# Nanobody design against a stress-response A/B barrel protein

This site asks a binder to grip a surface rich in glycine and alanine, where much of what is on offer is backbone. A helix and neighbouring strands present a largely nonpolar patch, while an adjoining loop carries a glutamate and an asparagine, which are costly to bury without polar partners. The target is the stress-response A/B barrel domain-containing protein of Filobasidium floriforme.

Target sequence: MLPRILTTAAITTTLLRQTIKKMAPVTHIVGFRFKPTVSEEDKQRLIREMVGLGKNCVKEDGKPYILSLTGGPQSSPEKAFATPHDLVFHVLFASAADRDYYLEKDQAHKKFGGETAAKLLDGENGGVVVLDFEHVLEG

Starting nanobody (VHH): QVQLVESGGGLVQAGDSLRLSCAASGRTYGLNYIGWFRQAPGKERERVASIIVIWDVPDYADSVKGRFTISRDNAKRTLYLQMNTLKPEDTAVYYCAATDSLAGRYWGQGTQVTVSS

A model of the two together, with the target as the first chain:
């Protein structure tokens, strides 16, 4: 009984830690750089569409899953350290699974990428930068 | 860091097809733009076809739409350009190129394509 109890408790503790780790919130930071020929009107359209993903990204049940999506123009006065990206967005997900769904399955995100971002962003000159992290739950 | 090597160029007749390959080696992660460029004698280098990696969306210069197809094989770390219905004005040195997220740019050494009338 003692060896089985210890083995069961160790397995349960390991599974719980893995479950907690998978449930950790994820921040997805993305920077965009426009092609030099993009009009102000098209820049504003991209901004509205990107911000709109916060409501328009839904799972198969029709419910939004992005906890927060904010962003805006690069405005740092520390010019020597700023990247060449014109816009920065902060996207908060409840979990890595939700971030993965956004990147791999979400049709609103896919449409935004293919119909708007790919045409307006300067991919030739580093048009997109991505920084993701799982939130530290202990610390 | 990234090394790009083109192959598949040559001398062909107008109307022929040709397939270019670009083998990538070294540190290939972090690239967000890959594509084919060309430079004809006395002209500036121009984009032919490209892919924004994150959305896997091909984009083509108007002069090659419908005739050229860009594709890639990630397992082989290879980019392809299928060139159909070649014209004398397609004569150029063709370069494979990649860009990372901080605008670092990498070029191959080029492969000559010559299309005779």
């Amino acid at each position: 009984m003692l060896p089985r109890i210890l083995t069961t408790a160790a397995i349960t503790t390991t599974l719980l830690r893995q479950t907690i780790k998978k449930m950790a919130p994820v921040t997805h930071i993305v920077g965009f750089r426009f092609k030099p020929t993009v009009s102000e009107e098209d820049k504003q359209r991209l901004i509205r569409e990107m911000v709109g993903l916060g409501k328009n990204c839904v799972k198969e049940d029709g419910k939004p899953y992005i906890l927060s999506l904010t962003g805006g123009p690069q405005s740092s006065p520390e010019k020597a350290f700023a990247t060449p990206h014109d816009l920065v967005f902060h996207v908060l997900f409840a979990s890595a699974a939700d971030r993965d769904y956004y990147l791999e399955k979400d049709q609103a995100h896919k449409k935004f990428g293919g119909e708007t971002a790919a045409k307006l962003l300067d991919g030739e000159n580093g048009g997109v930068v991505v920084l993701d992290f799982e939130h530290v739950l202990e610390g | 860091q990234v090394q790009l090597v083109e192959s598949g160029g040559g001398l062909v007749q107008a109307g022929d097809s040709l397939r270019l390959s670009c083998a990538a080696s070294g540190r290939t992660y972090g690239l967000n733009y890959i594509g084919w460029f060309r430079q004809a004698p006395g002209k500036e280098r121009e984009r032919v076809a490209s892919i924004i990696v994150i959305w896997d969306v091909p984009d083509y210069a108007d002069s090659v739409k419908g005739r050229f197809t860009i594709s890639r094989d990630n397992a082989k770390r290879t980019l392809y350009l299928q060139m159909n219905t070649l014209k004398p004005e397609d004569t150029a040195v063709y370069y494979c190129a990649a860009t990372d997220s901080l605008a670092g740019r990498y070029w191959g050494q080029g492969t000559q394509v010559t299309v005779s009338s």

Every structure and binding outcome here is predicted, and none is measured. Numbering runs sequentially along each chain, without an antibody scheme, and residues belong to the binder unless marked as the target's.

## 1. D100E

D100, in CDR3, only grazes target G126. D100E likely leaves complex formation essentially unaffected, so the starting design remains the running best. The longer acid finds no lasting partner, and new packing elsewhere, by W55 and L102, brings no evident benefit.

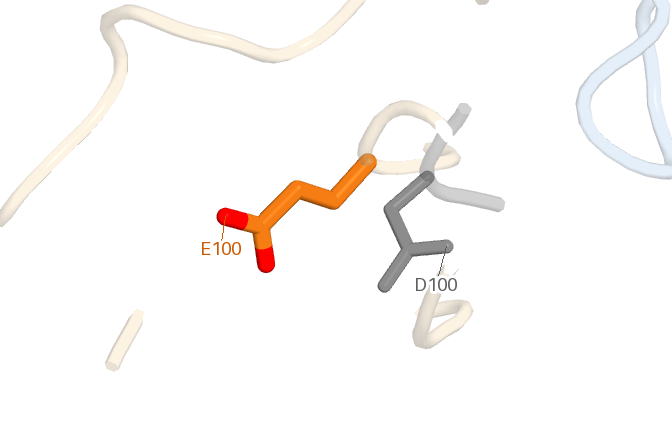
D100E, with the old side chain gray and the new one orange; target residues, blue in close-ups, are too distant to appear here. Only one of the repeated predictions is pictured each time, with dashes for its possible hydrogen bonds; the text counts only contacts that most of the models share.

## 2. Y33H + T99N + S101N

Y33 in CDR1 rests against target G123 and E124, while T99 and S101 in CDR3 hydrogen-bond to the backbone of target E124 and V128, respectively. According to the structural model, the combination greatly decreases binding. No reliable arrangement of the complex emerges, so the loss cannot be traced to any one contact.

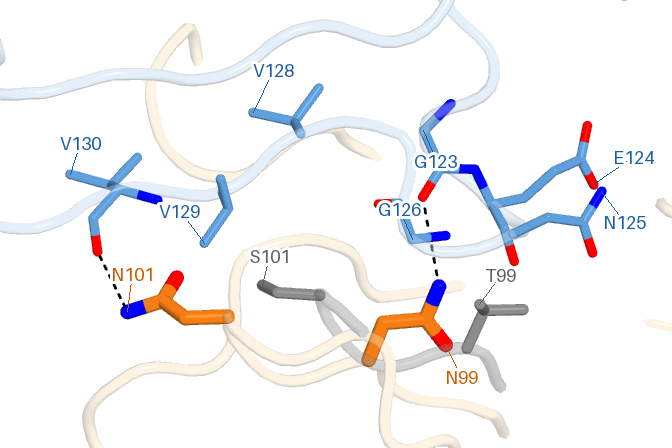
T99N and S101N beside target G123 to G126 and V128 to V130.

## 3. N32H + W55Y + S101F

N32 in CDR1 and S101 hydrogen-bond to the backbone of target V128, and W55 in CDR2 lies against target G113, A117, L121 and V128. Next to the running best, this variant is predicted to bind worse. Its placement is uncertain. Tyrosine may cover the nonpolar patch less fully than tryptophan, but the other substitutions could equally be responsible.

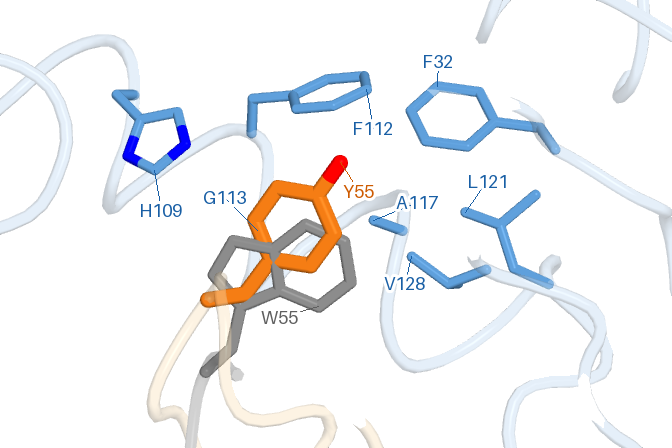
W55Y among target F32, H109, F112, G113, A117, L121 and V128.

## 4. T99S + R105G

T99 and R105, both in CDR3, hydrogen-bond to the backbone of target E124, and R105 also pairs with its charge. T99S + R105G probably impairs binding. The modelled complex is unreliable, though glycine cannot form a salt bridge and serine lacks threonine's methyl group, and either loss may matter.

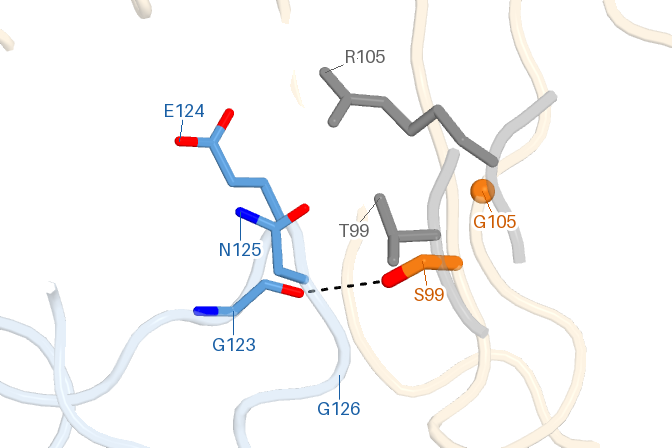
T99S and R105G beside target G123, E124, N125 and G126.

## 5. Y33W + V57A

Y33 leans on target G123 and E124, and V57 in CDR2 meets target G114. On this prediction, Y33W + V57A would make binding stronger, and it becomes the running best. W33 keeps the same partners, while A57 only skims the helix. I52 gains packing with target V128, and W55 with target H109. A broader ring and a smaller helix-facing residue may seat the binder better, though their contributions are not separated.

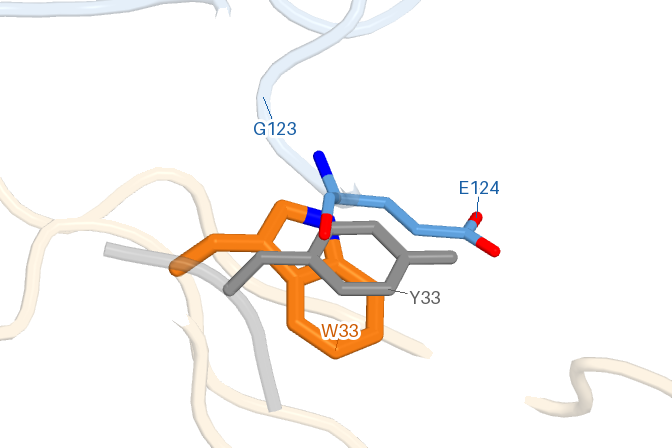
Y33W against target G123 and E124.

## 6. W33F + D59W

W33 covers target G123 and E124, and D59 in CDR2 forms a salt bridge with target K119. W33F + D59W likely disfavors complex formation strongly. Without a dependable structure, the smaller ring at 33 and the added bulk at 59 both remain possible causes.

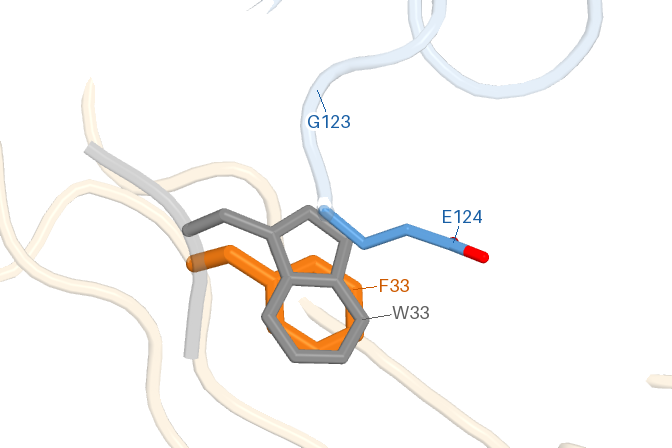
W33F beside target G123 and E124.

## 7. A57L

A57 sits in faint contact with target G113, G114 and A118. According to the structural model, A57L decreases binding. Leucine presses against target G113 and G114, while I52 loses its packing with target V128. A larger residue here may hold the binder off the helix, so added local contact need not help the whole interface.

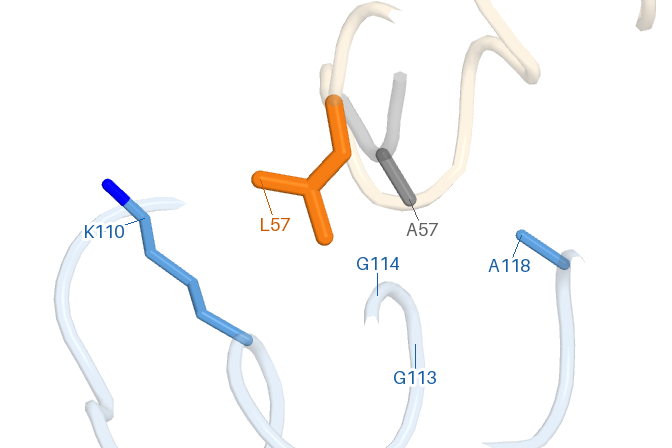
A57L facing target K110, G113, G114 and A118.

## 8. A103F + R105Y

A103 in CDR3 brushes target N125 and G126. R105 engages the charge and backbone of target E124 and hydrogen-bonds to target N125. Next to the running best, this variant is expected to bind worse. F103 finds no stable contact, and Y105 keeps only the backbone bond. T99 lets go of the loop, and these losses plausibly outweigh the gains, which include a salt bridge from framework R47 to target E124.

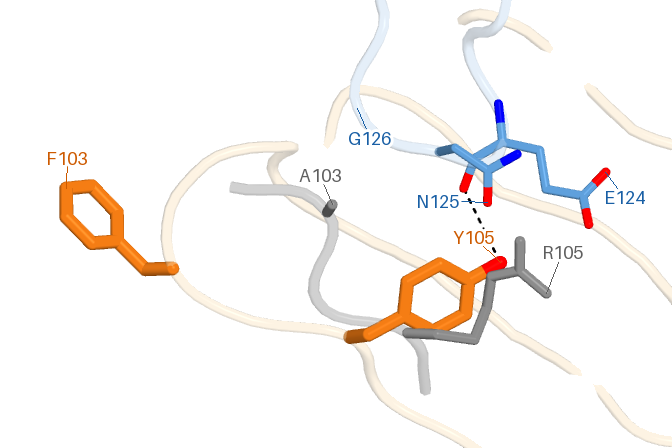
A103F and R105Y near target E124, N125 and G126.

## 9. W33Y + T99H

W33 lies over target G123 and E124, while T99 bonds to the backbone of target E124 and also touches target N125. W33Y + T99H probably impairs binding severely. The binder has no trustworthy placement. Since the starting design accommodates Y33, crowding by H99 is a reasonable suspicion, although this pair does not isolate it.

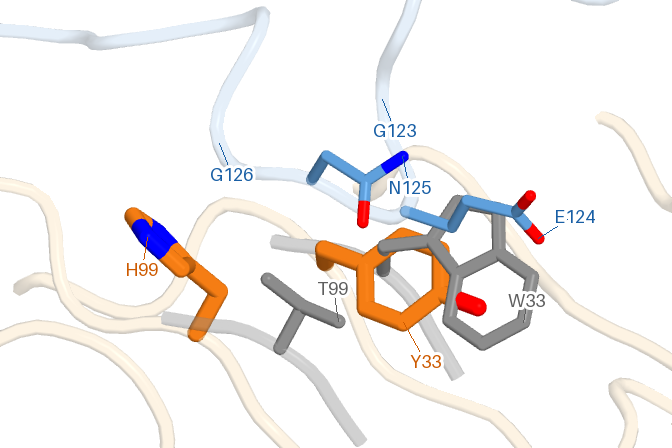
W33Y and T99H around target G123 to G126.

## 10. D59F

D59 pairs with the charge of target K119. On this prediction, D59F would make binding little different, and D59 stays. Phenylalanine makes no persistent contact, I52 loses target V128, and R47 gains a salt bridge to target E124. The original ion pair may contribute little, or the new one may compensate for it.

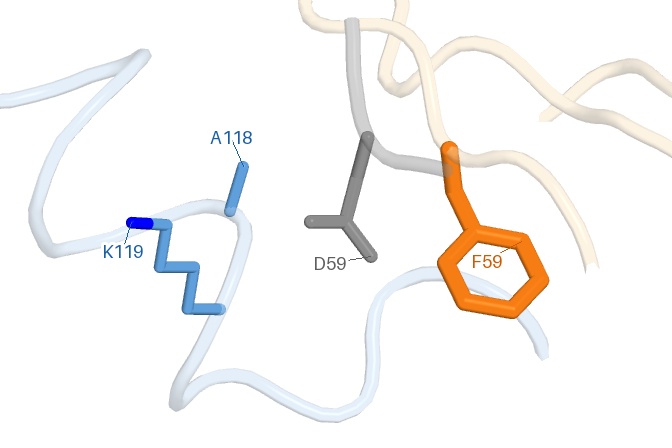
D59F near target A118 and K119.

## 11. A103V + R105K

A103 lightly touches target N125 and G126, and R105 holds target E124 and N125. A103V + R105K likely favors complex formation, and both substitutions are carried forward. K105 preserves the salt bridge and packs against target E124, while V103 has no steady partner. S101 gains a backbone hydrogen bond to target V128, and L102 meets target V129. Keeping the positive charge on a slimmer group may help CDR3 settle, but valine could also contribute.

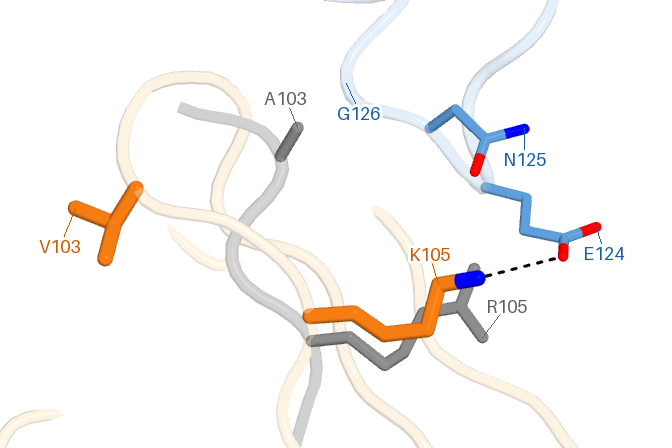
A103V and R105K beside target E124, N125 and G126.

## 12. G104R

G104 in CDR3 has no regular contact with the target. Next to the running best, the G104R variant is predicted to bind better, and it takes over. Arginine makes no lasting contact either. V103 now lies against target N125 and G126, and I52 trades target V128 for target G123, while N32 loses its backbone bond and S101 its packing. Replacing a flexible glycine may restrain the loop, but the contacts alone do not explain the gain.

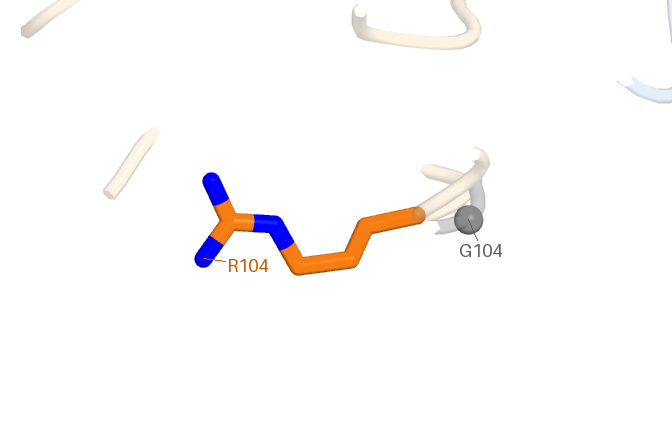
G104R, with no target residue near enough to draw.

## 13. W33R + I52L + K105H

W33 rests on target G123 and E124, I52 in CDR2 touches target A118 and G123, and K105 bonds to target E124 and N125. Together, these substitutions probably impair binding greatly. No credible geometry results. Loss of the indole, altered branching at 52 and a mostly neutral histidine at 105 are all plausible causes.

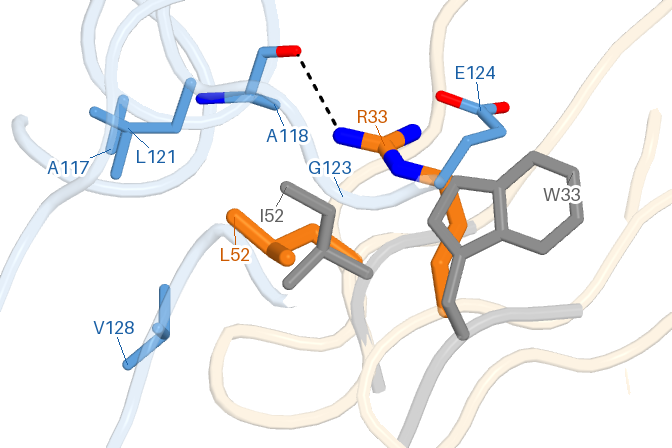
W33R and I52L among target A117, A118, L121, G123, E124 and V128.

## 14. T99N

T99 packs against target E124 and hydrogen-bonds to its backbone. On this prediction, T99N would make binding weaker. Asparagine retains the bond but loses the packing, and K105 loses its hydrogen bond to target N125. This suggests that threonine's compact, branched shape matters alongside its polarity.

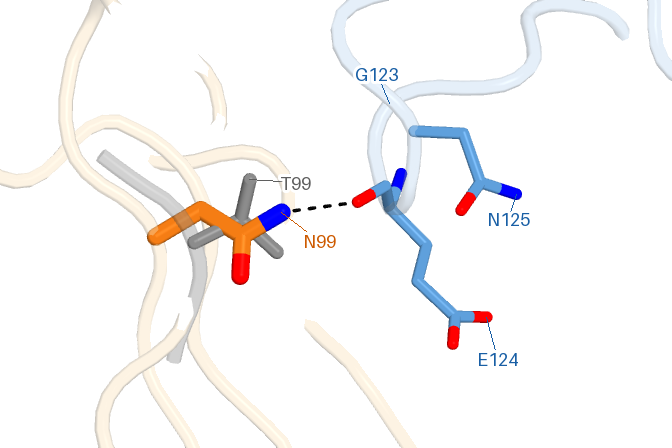
T99N beside target G123, E124 and N125.

## 15. W33H + A57Q

W33 covers target G123 and E124, while A57 just reaches target G113, G114 and A118. W33H + A57Q likely disfavors complex formation by a wide margin. H33 keeps the same partners and adds a backbone hydrogen bond to target E124, and Q57 meets target G114. These contacts do not account for the drop, although a smaller ring or renewed bulk against the helix might.

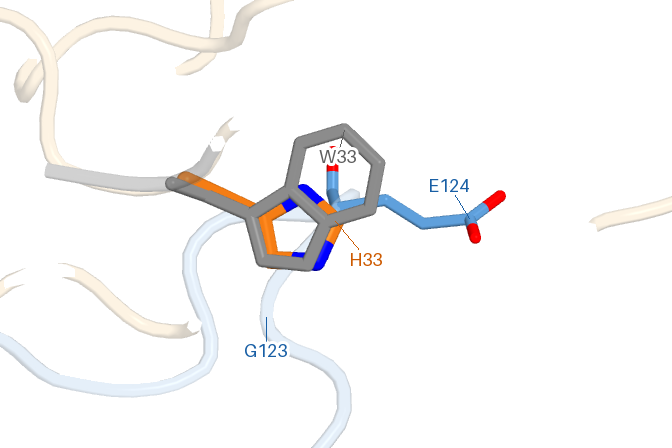
W33H against target G123 and E124.

## 16. T99F

T99 supplies both packing and a backbone hydrogen bond at target E124. According to the structural model, T99F sharply decreases binding. Phenylalanine still touches that residue, but the hydrogen bond and the K105 salt bridge disappear. The ring probably crowds the loop, and new polar contacts from N32 and R47 appear insufficient to compensate.

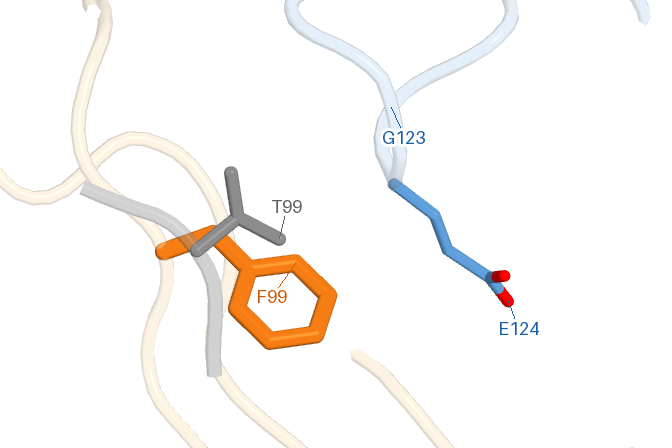
T99F beside target G123 and E124.

## 17. Y29S + I34V + S101N

Y29 and I34 in CDR1 and S101 in CDR3 have no sustained target contact in the running best. Next to that design, this variant is predicted to bind better, and it is kept. None of the new residues engages the target steadily either. An indirect effect on loop shape is possible, but the contacts offer no explanation.

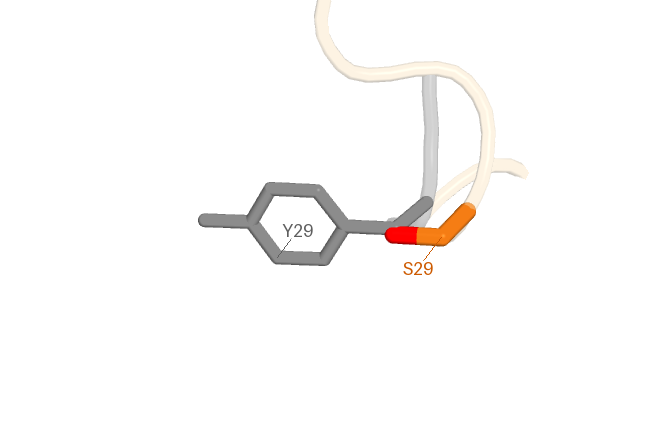
Y29S, with no target residue close enough to show.

## What the target asks of a binder

The overall best is variant 17, predicted to bind far better than the start and modelled with a confident interface. It carries Y29S + W33 in place of Y33, together with I34V + V57A + S101N + A103V + G104R + R105K.

Final sequence: QVQLVESGGGLVQAGDSLRLSCAASGRTSGLNWVGWFRQAPGKERERVASIIVIWDAPDYADSVKGRFTISRDNAKRTLYLQMNTLKPEDTAVYYCAATDNLVRKYWGQGTQVTVSS

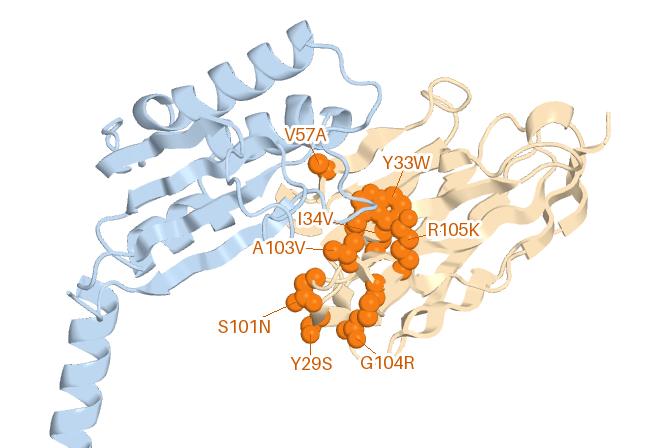
The final complex, with the target pale blue, the binder pale orange and side chains that differ from the start as orange spheres.

The predictions favor a large aromatic residue on each part of the site. W55 covers target F32, H109, F112, G113, A117, L121 and V128 and hydrogen-bonds to that histidine, while W33 lies over target G123 and E124. Neither position is varied alone, so the case for tryptophan rests on contacts and combined substitutions. Nonpolar I52 spans helix and loop at target A118 and G123.

Around target E124, the favored arrangement has compact T99 bonding to the backbone, a positive side chain at 105 pairing with the carboxylate, and framework F37 packing alongside. V103 covers target N125 and G126, and arginine is preferred to glycine at 104 despite making no steady contact. D59 ends up paired with target K35, but its charge looks dispensable in the earlier design where it is replaced alone.

The predictions favor keeping position 57 small and avoiding asparagine or a bulky ring at 99. Less directly, they argue against shrinking the ring at 33 or removing the positive charge at 105.